The target is the probable conserved lipoprotein DsbF from Kibdelosporangium, whose sequence carries the Cys-X-X-Cys motif typical of thioredoxin-like proteins. The binder is a minibinder of 94 residues. Every structure and every binding effect described here is a calculation, not a measurement.

The target sequence is: MRLSATPESVRVPAKLNFTLKTLDGAEFNGASLAGKASVLWFWAPWCGECRRDADIVARTSKAYADKVAFVGIAGWDKPEAMRKFVAEYKLDGFPHVADVDDVLFRKARIKGVPTILFFRSDGTNTVHVGPITEEQLVAELDKLSQR

The starting binder sequence is: GLYEQYERVGELLGTDLERAREALREIPVTEENRLLSRAFEAFIRFVETQSEEDRDYIFAVARAIEDKADRYRALNTFWRAARRRGISEELIEE

Here is the predicted structure of the unmutated complex.
């Protein structure tokens, strides 16, 4: 008997293959983002550049809500600090995963924050490392949301 | 506060190593922050030598830092500074 090795028609990118808790305690399955244009925003509560970018990320997430799924990935600190950051910078317009054991940070090979992964619907991604300007973020989101 | 002073040192690490060294020396060293200051000193030496030995020493000191947030704040600062200075990606990968 010969088994077929034909891959499934939809594959979950490795970096989206995770199940973790949100800061609200809900389960978040990264595979739910497969096939969608999405943004994973990696941040930490102590990160000054993350704080400076928060307003831009919050505003663009709202502006592109019908086209691009935003998920925050909070790490390298405690959940209490993560929740305080979200509340202070009004980032509750999209879910935030609490990566308390650094599993997703390691899987995505995050070396510093902020870092943004831009996932296309075909599962490929690009990376932006460090702070981002509104012009840069809008340009990336326009690419993701077109066609 | 104390962490704001380290943040200022970190900003200088990528652009003006001599000012970074001066700013670091101004931070009072206590038992609580001794390893953090040592990690920053080790990074400055690494920038000067770019040796694997000095890099490995940074990670050894950082691993000894008990507070996870302090540890990753320092490592993040160092990684960003190394990239800004154009230090080899292969050398700074971990």
């Amino acid at each position: 008997m010969r088994l077929s090795a034909t891959p499934e028609s939809v594959r979950v990118p490795a970096k989206l293959n995770f199940t973790l808790k949100t800061l609200d305690g809900a389960e978040f399955n990264g595979a739910s983002l497969a096939g969608k244009a999405s943004v994973l925003w990696f941040w930490a509560p102590w990160c000054g550049e993350c704080r400076r970018d928060a307003d831009i990320v919050a505003r663009t997430s709202k502006a592109y809500a019908d086209k691009v799924a935003f998920v925050g990935i909070a790490g390298w600190d405690k959940p209490e600090a993560m929740r305080k950051f979200v509340a202070e910078y009004k980032l509750d317009g999209f879910p935030h995963v609490a990566d308390v054991d650094d599993v997703l940070f390691r899987k995505a090979r995050i070396k510093g924050v902020p870092t943004i992964l831009f996932f296309r619907s075909d599962g490929t991604n690009t990376v932006h490392v460090g702070p981002i300007t509104e012009e840069q973020l809008v340009a990336e989101l326009d690419k993701l949301s077109q066609r | 506060g104390l962490y704001e002073q380290y943040e200022r040192v970190g900003e200088l690490l990528g652009t003006d190593l001599e000012r970074a060294r001066e700013a670091l020396r101004e931070i009072p060293v206590t038992e609580e922050n001794r390893l953090l200051s040592r990690a920053f000193e080790a990074f400055i030496r690494f920038v000067e030598t770019q040796s694997e030995e000095d890099r490995d020493y940074i990670f050894a000191v950082a691993r000894a830092i008990e507070d996870k947030a302090d540890r990753y704040r320092a490592l993040n600062t160092f990684w960003r500074a190394a990239r800004r200075r154009g230090i080899s990606e292969e050398l700074i990968e971990e």

In the starting model, the binder's fifth helix does most of the work. Its Lys68 forms a salt bridge with target Asp102 and a side-chain hydrogen bond to the backbone of Val100. Tyr72 lies against Trp76 of the target, and Arg73 against Trp46. Asn76 sits over Trp46 and Gly112, and its side chain hydrogen-bonds to the backbone of Val113. Further along, Trp79 covers Lys111, Gly112 and Val129, Arg80 pairs with Glu49, and Arg83 rests on Val129. At the end of the chain, the backbone of Glu94 hydrogen-bonds to Lys111. Each variant below is built on the best design so far, called the template, and is compared with it.

The first variant combines alanine 69 to valine with asparagine 76 to phenylalanine. Ala69, on the fifth helix, only grazes target Trp46, Trp76 and Asp77, while Asn76 makes the contacts just described. The pair is computed to be strongly unfavorable, and the template stands. The model finds no reliable placement for the variant, so no new contacts can be read. Phenylalanine cannot replace asparagine's side-chain hydrogen bond, which may be part of the cost.

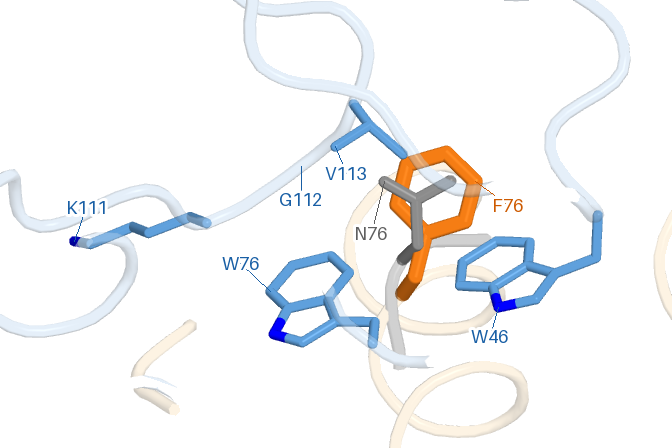
Asparagine 76 to phenylalanine, with the old side chain in gray, the new one in orange and target residues Trp46, Trp76, Lys111, Gly112 and Val113 in blue. Dashes in these pictures mark polar contacts in a single prediction; the text follows the consensus of the predictions, so the two can differ.

The next variant carries tryptophan 79 to glutamate and glutamate 94 to histidine. Trp79 covers Lys111, Gly112 and Val129, and Glu94 reaches Lys111 through its backbone. This combination, too, is computed to be strongly unfavorable, and the template is kept. The predicted pose is again unreliable. Glutamate probably gives up the broad nonpolar cover that tryptophan provides over Gly112 and Val129.

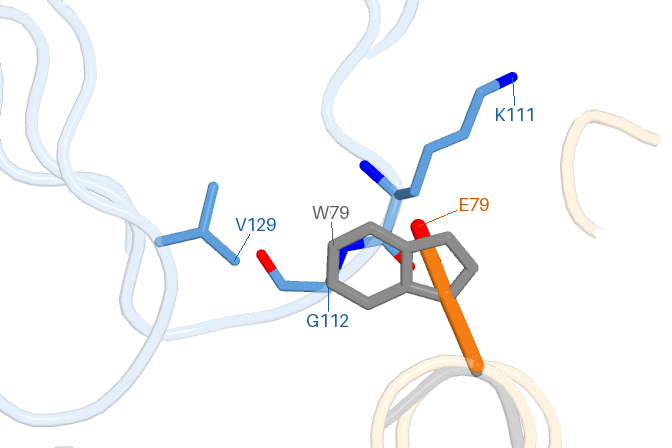
Tryptophan 79 to glutamate, laid onto the earlier design's pose, near target Lys111, Gly112 and Val129.

Alanine 69 to tyrosine now comes together with arginine 73 to methionine. The alanine lightly meets Trp46, Trp76 and Asp77, and the arginine lies on Trp46. Strongly unfavorable is the computed result, so the template does not change. No trustworthy contacts emerge for either new side chain. Tyrosine is far bulkier than alanine and may not fit so close to the target, though the methionine could also be responsible.

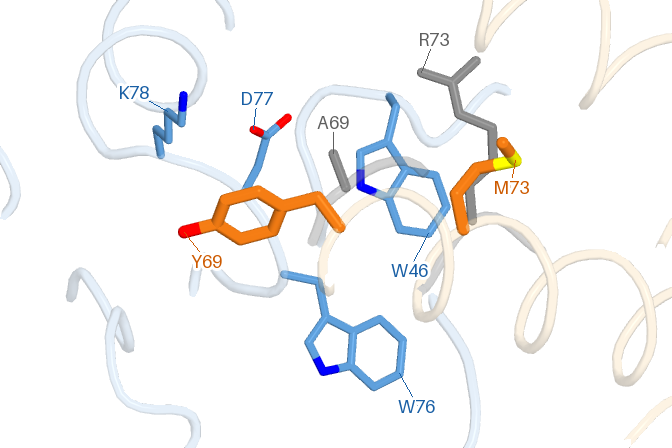
Alanine 69 to tyrosine and arginine 73 to methionine, with target Trp46, Trp76, Asp77 and Lys78.

Another variant pairs asparagine 76 to serine with tryptophan 79 to phenylalanine. The template's Asn76 touches Trp46 and Gly112 and bonds to the backbone of Val113; Trp79 spans Lys111, Gly112 and Val129. The pair is computed to be strongly unfavorable and is not carried forward. The binder has no dependable position in the model. Both replacements are smaller than the originals, so lost contact area is a plausible cause.

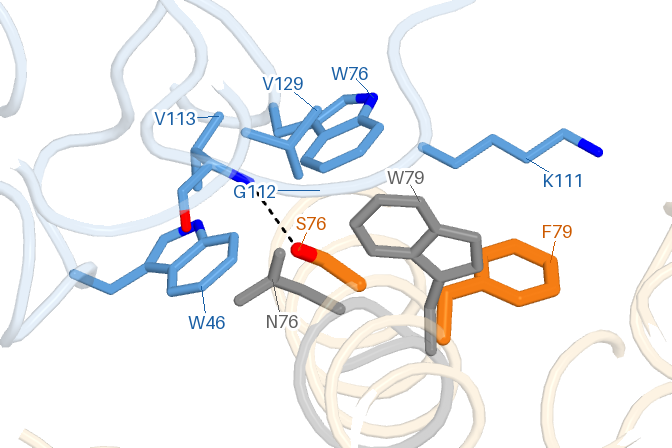
Asparagine 76 to serine and tryptophan 79 to phenylalanine, with target Trp46, Trp76, Lys111, Gly112, Val113 and Val129.

Glutamate 7 to methionine, on the first helix, is then joined to alanine 69 to lysine. Glu7 makes only slight contact with Gly48 and Arg51, and Ala69 is the same light neighbor of Trp46, Trp76 and Asp77. The variant is computed to be unfavorable, though less severely than those before it, and the template remains. Here the pose can be read: Lys69 lies against Trp46, while Met7 has no lasting target contact. The added contact evidently does not pay for itself; losing a negative charge near Arg51 may contribute.

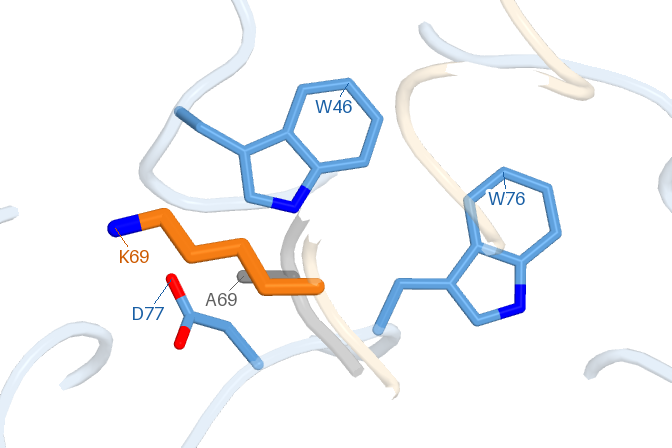
Alanine 69 to lysine, with target Trp46, Trp76 and Asp77.

Lysine 68 to leucine is tested with alanine 69 to glycine. Lys68 holds Asp102 by a salt bridge and Val100 by a hydrogen bond; Ala69 contributes little direct contact. The result is computed to be strongly unfavorable, leaving the template in place. No clear binding pose survives. Leucine has no charge to offer Asp102, which is the likeliest loss.

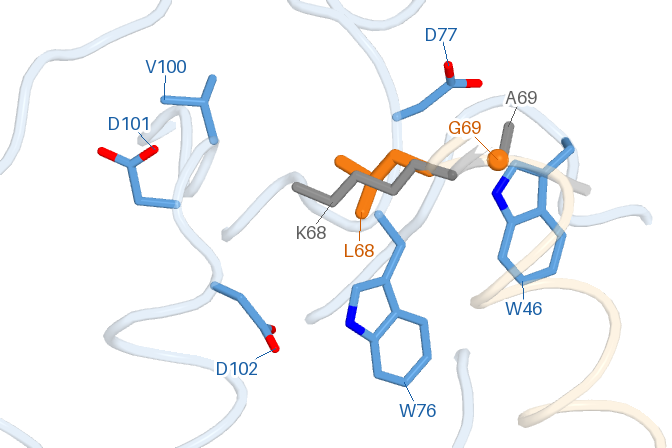
Lysine 68 to leucine and alanine 69 to glycine, with target Trp46, Trp76, Asp77, Val100, Asp101 and Asp102.

Glutamate 7 to glutamine and arginine 73 to isoleucine form the following pair. Glu7 lightly touches Gly48 and Arg51, whereas Arg73 covers part of Trp46. Together they are computed to be strongly unfavorable, and the template is retained. The model cannot place the binder with confidence. Both changes remove a charge, but their separate effects are unknown.

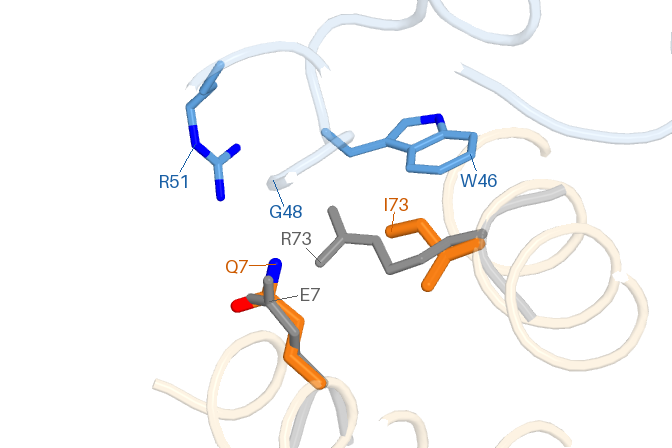
Arginine 73 to isoleucine and glutamate 7 to glutamine, laid onto the earlier design's pose, with target Trp46, Gly48 and Arg51.

Next, alanine 69 to serine is combined with glutamate 93 to arginine. Ala69 is at the edge of Trp46, Trp76 and Asp77; Glu93, in the terminal loop, comes near Arg109 and Lys111. This variant is computed to be strongly unfavorable, so the template persists. Its pose is too uncertain to interpret. Arginine at 93 would face two positive target residues, and repulsion is a reasonable suspicion.

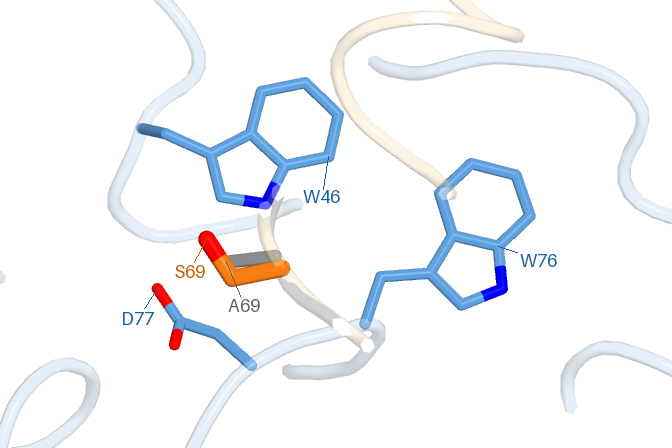
Alanine 69 to serine, with target Trp46, Trp76 and Asp77.

Glutamate 4 to aspartate, on the first helix, accompanies tyrosine 72 to methionine. Glu4 has no steady contact with the target, while Tyr72 rests on Trp76. The pair is computed to be favorable and becomes the new template. Met72 still covers Trp76, and Asp4 remains free of the target. The contacts of the two changed residues do not explain the gain.

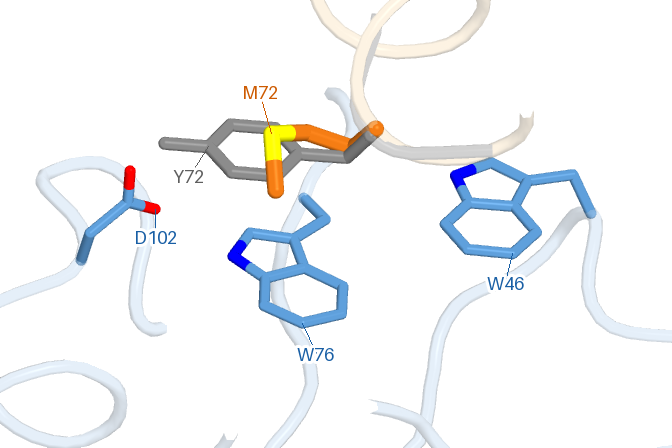
Tyrosine 72 to methionine, with target Trp46, Trp76 and Asp102.

On this template, lysine 68 to glycine is joined to glutamate 94 to aspartate. Lys68 now lies along Trp76 as well as binding Asp102 and the backbone of Val100; Glu94 only skims Lys111. The outcome is computed to be strongly unfavorable, and the template holds. No firm pose is predicted. Glycine has no side chain with which to keep any of the lysine's contacts.

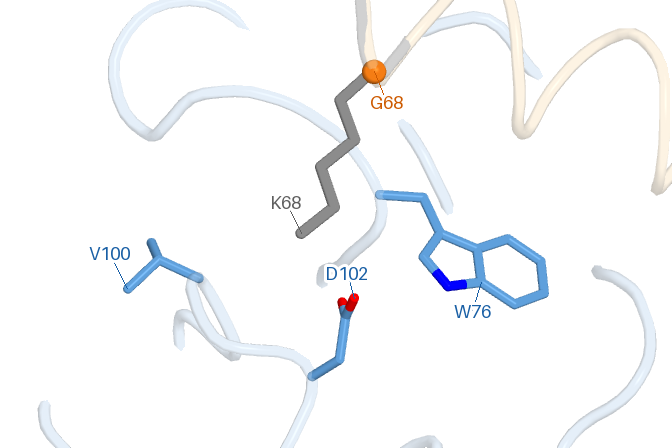
Lysine 68 to glycine, with target Trp76, Val100 and Asp102.

Three substitutions follow: asparagine 76 to serine, arginine 80 to phenylalanine and isoleucine 92 to leucine. Asn76 sits on Trp46 and bonds to the backbone of Val113, Arg80 pairs with Glu49, and Ile92 has no steady target contact. The set is computed to be favorable and is carried forward. Ser76 keeps both contacts, and Phe80 spreads over Gly112, Val113, Val129 and Gly130. Elsewhere, Glu7 and Glu11 gain salt bridges with Arg52, and the side chain of Arg73 hydrogen-bonds to the backbone of Trp46. Phe80's nonpolar surface suits this patch and may account for part of the gain.

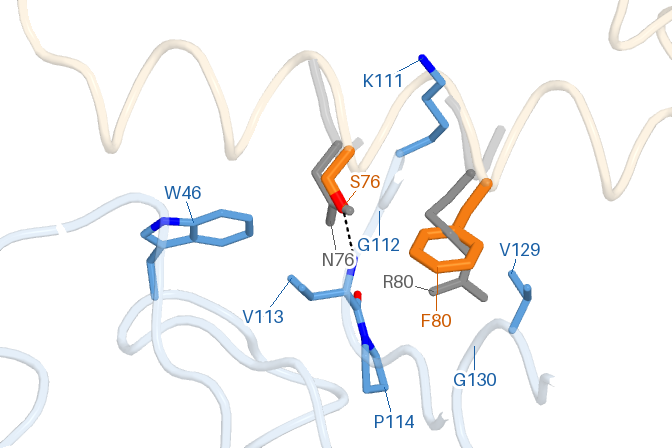
Arginine 80 to phenylalanine and asparagine 76 to serine, with target Trp46, Lys111, Gly112, Val113, Pro114, Val129 and Gly130.

Alanine 69 to isoleucine is next paired with leucine 75 to glutamate. Ala69 now rests on Asp77, while Leu75 has no steady target contact. Computed to be strongly unfavorable, the pair leaves the template as it was. Ile69 stays on Asp77 and Glu75 touches nothing on the target, yet Lys68 loses Trp76, Glu7 loses Arg52 and Arg73 loses its hydrogen bond to Trp46. New contacts from Tyr3, Asp4 and Glu7 do not compensate. A charge in place of leucine may disturb the binder itself.

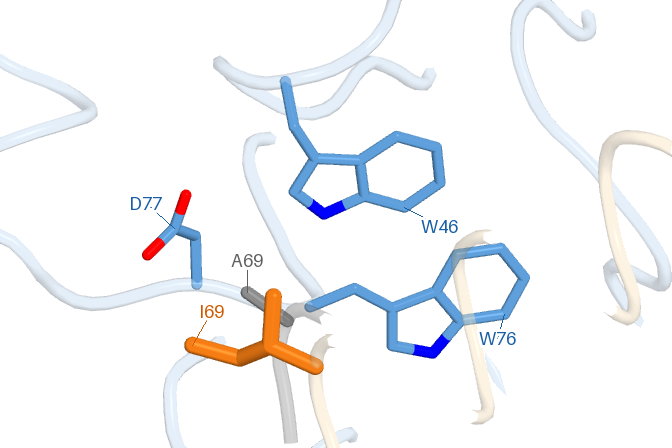
Alanine 69 to isoleucine, with target Trp46, Trp76 and Asp77.

The next variant takes methionine 72 back to tyrosine and adds serine 88 to proline. Met72 covers Trp76; Ser88, in the loop after the fifth helix, does not steadily touch the target. The combination is computed to be favorable and replaces the template. Tyr72 covers Trp76 just as methionine did, and the salt bridge from Glu11 to Arg52 disappears. The contacts offer no explanation for the improvement.

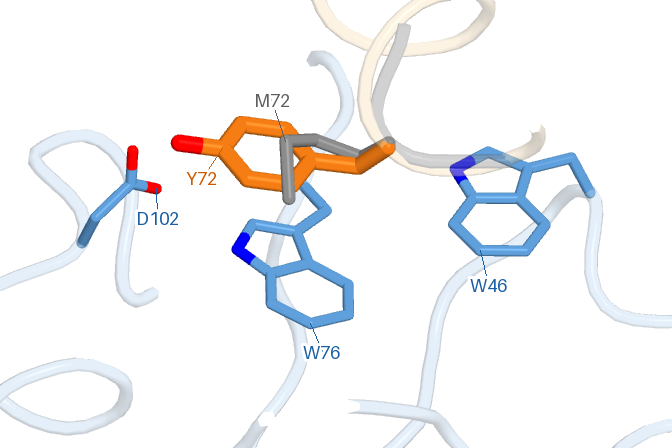
Methionine 72 to tyrosine, with target Trp46, Trp76 and Asp102.

Glutamate 7 to tyrosine then appears with tyrosine 72 to isoleucine. Glu7 forms a salt bridge with Arg52, and Tyr72 lies on Trp76. Their replacement is computed to be strongly unfavorable, and the template survives. The variant has no well-defined pose. Tyrosine at 7 lacks the negative charge that pairs with Arg52, though the isoleucine may matter equally.

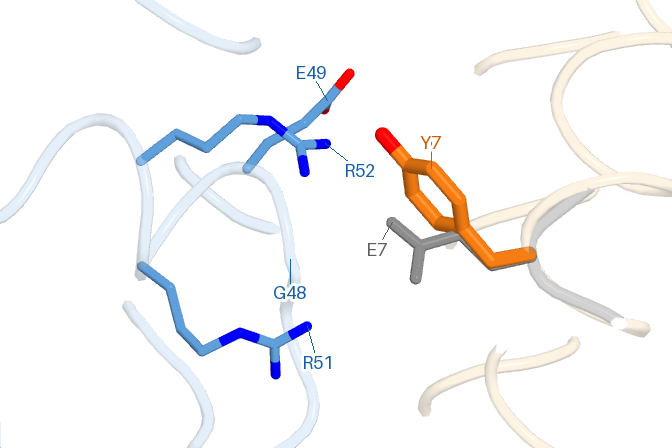
Glutamate 7 to tyrosine, laid onto the earlier design's pose, with target Gly48, Glu49, Arg51 and Arg52.

Lysine 68 to glutamine, alanine 69 to serine and phenylalanine 80 to threonine are made at once. Lys68 engages Trp76, Val100 and Asp102, Ala69 has only light contact, and Phe80 covers Gly112, Val113, Val129 and Gly130. The trio is computed to be strongly unfavorable; the template stays. Its binding position cannot be trusted. Glutamine's lack of charge and threonine's smaller surface are both plausible losses.

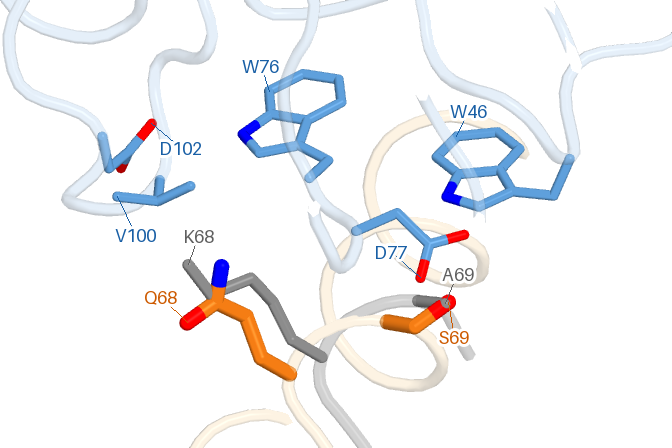
Lysine 68 to glutamine and alanine 69 to serine, with target Trp46, Trp76, Asp77, Val100 and Asp102.

Serine 76 to aspartate comes with glutamate 93 to arginine. Ser76 touches Trp46 and bonds to the backbone of Val113, while Glu93 now forms salt bridges with Arg109 and Lys111. This variant is computed to be strongly unfavorable and is set aside. Asp76 retains the serine's contacts, but Arg93 has no steady hold on the target. Reversing the charge beside two positive residues is the likelier fault.

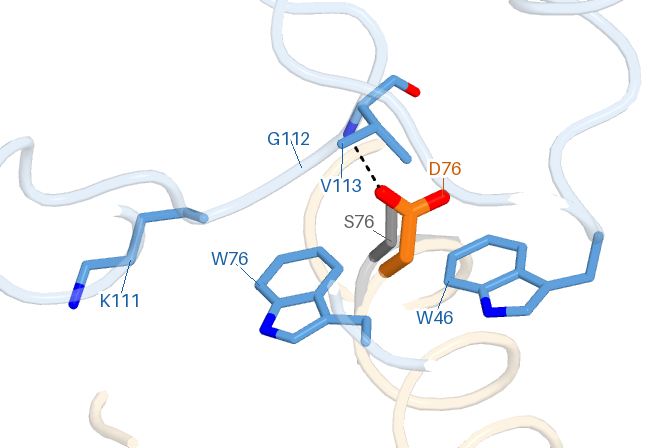
Serine 76 to aspartate, with target Trp46, Trp76, Lys111, Gly112 and Val113.

Serine 76 returns to asparagine in a variant that also changes tryptophan 79 to phenylalanine. Ser76 holds Trp46 and the backbone of Val113; Trp79 covers Lys111, Gly112 and Val129. The pair is computed to be favorable and becomes the template. Asn76 adds Gly112 to the serine's contacts, and Phe79 keeps all three of the tryptophan's, although Glu7 loses Arg52. Phenylalanine preserves an aromatic surface here, and asparagine's extra reach may help.

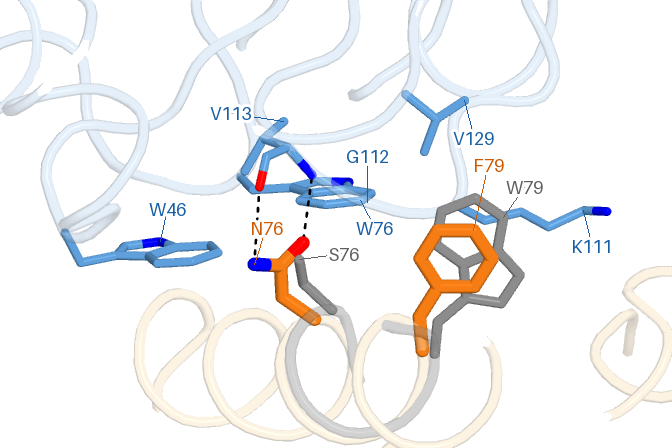
Serine 76 to asparagine and tryptophan 79 to phenylalanine, with target Trp46, Trp76, Lys111, Gly112, Val113 and Val129.

This last variant is the best design overall, and it is computed to be strongly favorable relative to the start. It differs from the starting binder by glutamate 4 to aspartate, tryptophan 79 to phenylalanine, arginine 80 to phenylalanine, serine 88 to proline and isoleucine 92 to leucine.

The final binder sequence is: GLYDQYERVGELLGTDLERAREALREIPVTEENRLLSRAFEAFIRFVETQSEEDRDYIFAVARAIEDKADRYRALNTFFFAARRRGIPEELLEE

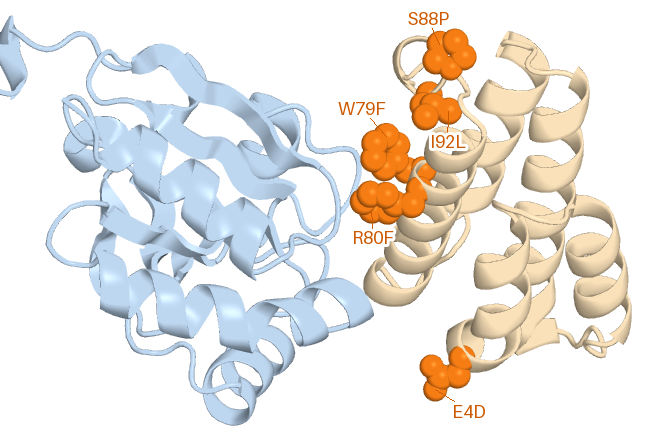
The whole final complex, with the target in pale blue, the binder in pale orange and the side chains that differ from the start as orange spheres.

Taken together, the predictions favor a binder whose fifth helix matches a mixed surface. Position 68 wants lysine, for Asp102, Val100 and Trp76; leucine, glycine and glutamine all appear in unfavorable variants, though never alone. Position 72 needs a side chain that covers Trp76, and both tyrosine and methionine serve. Arginine is the safer choice at 73, beside Trp46. At 76, a small polar residue that reaches the backbone of Val113 fits: asparagine and serine both occur in favorable variants, whereas phenylalanine does not.

Positions 79 and 80 call for nonpolar, aromatic cover over Gly112, Val113 and Val129. Phenylalanine at 79 fails beside Ser76 and Arg80 but succeeds beside Asn76 and Phe80, so its value seems to depend on its neighbors. Position 69 is best left as alanine, since every replacement tried there sits in an unfavorable variant, always with a partner that might share the blame. Near Arg109 and Lys111, the loop should stay negative: the final model has Glu89 and Glu93 both paired with Lys111, and arginine at 93 is to be avoided. The salt bridge from Glu7 to Arg52 comes and goes, and the best design does without it.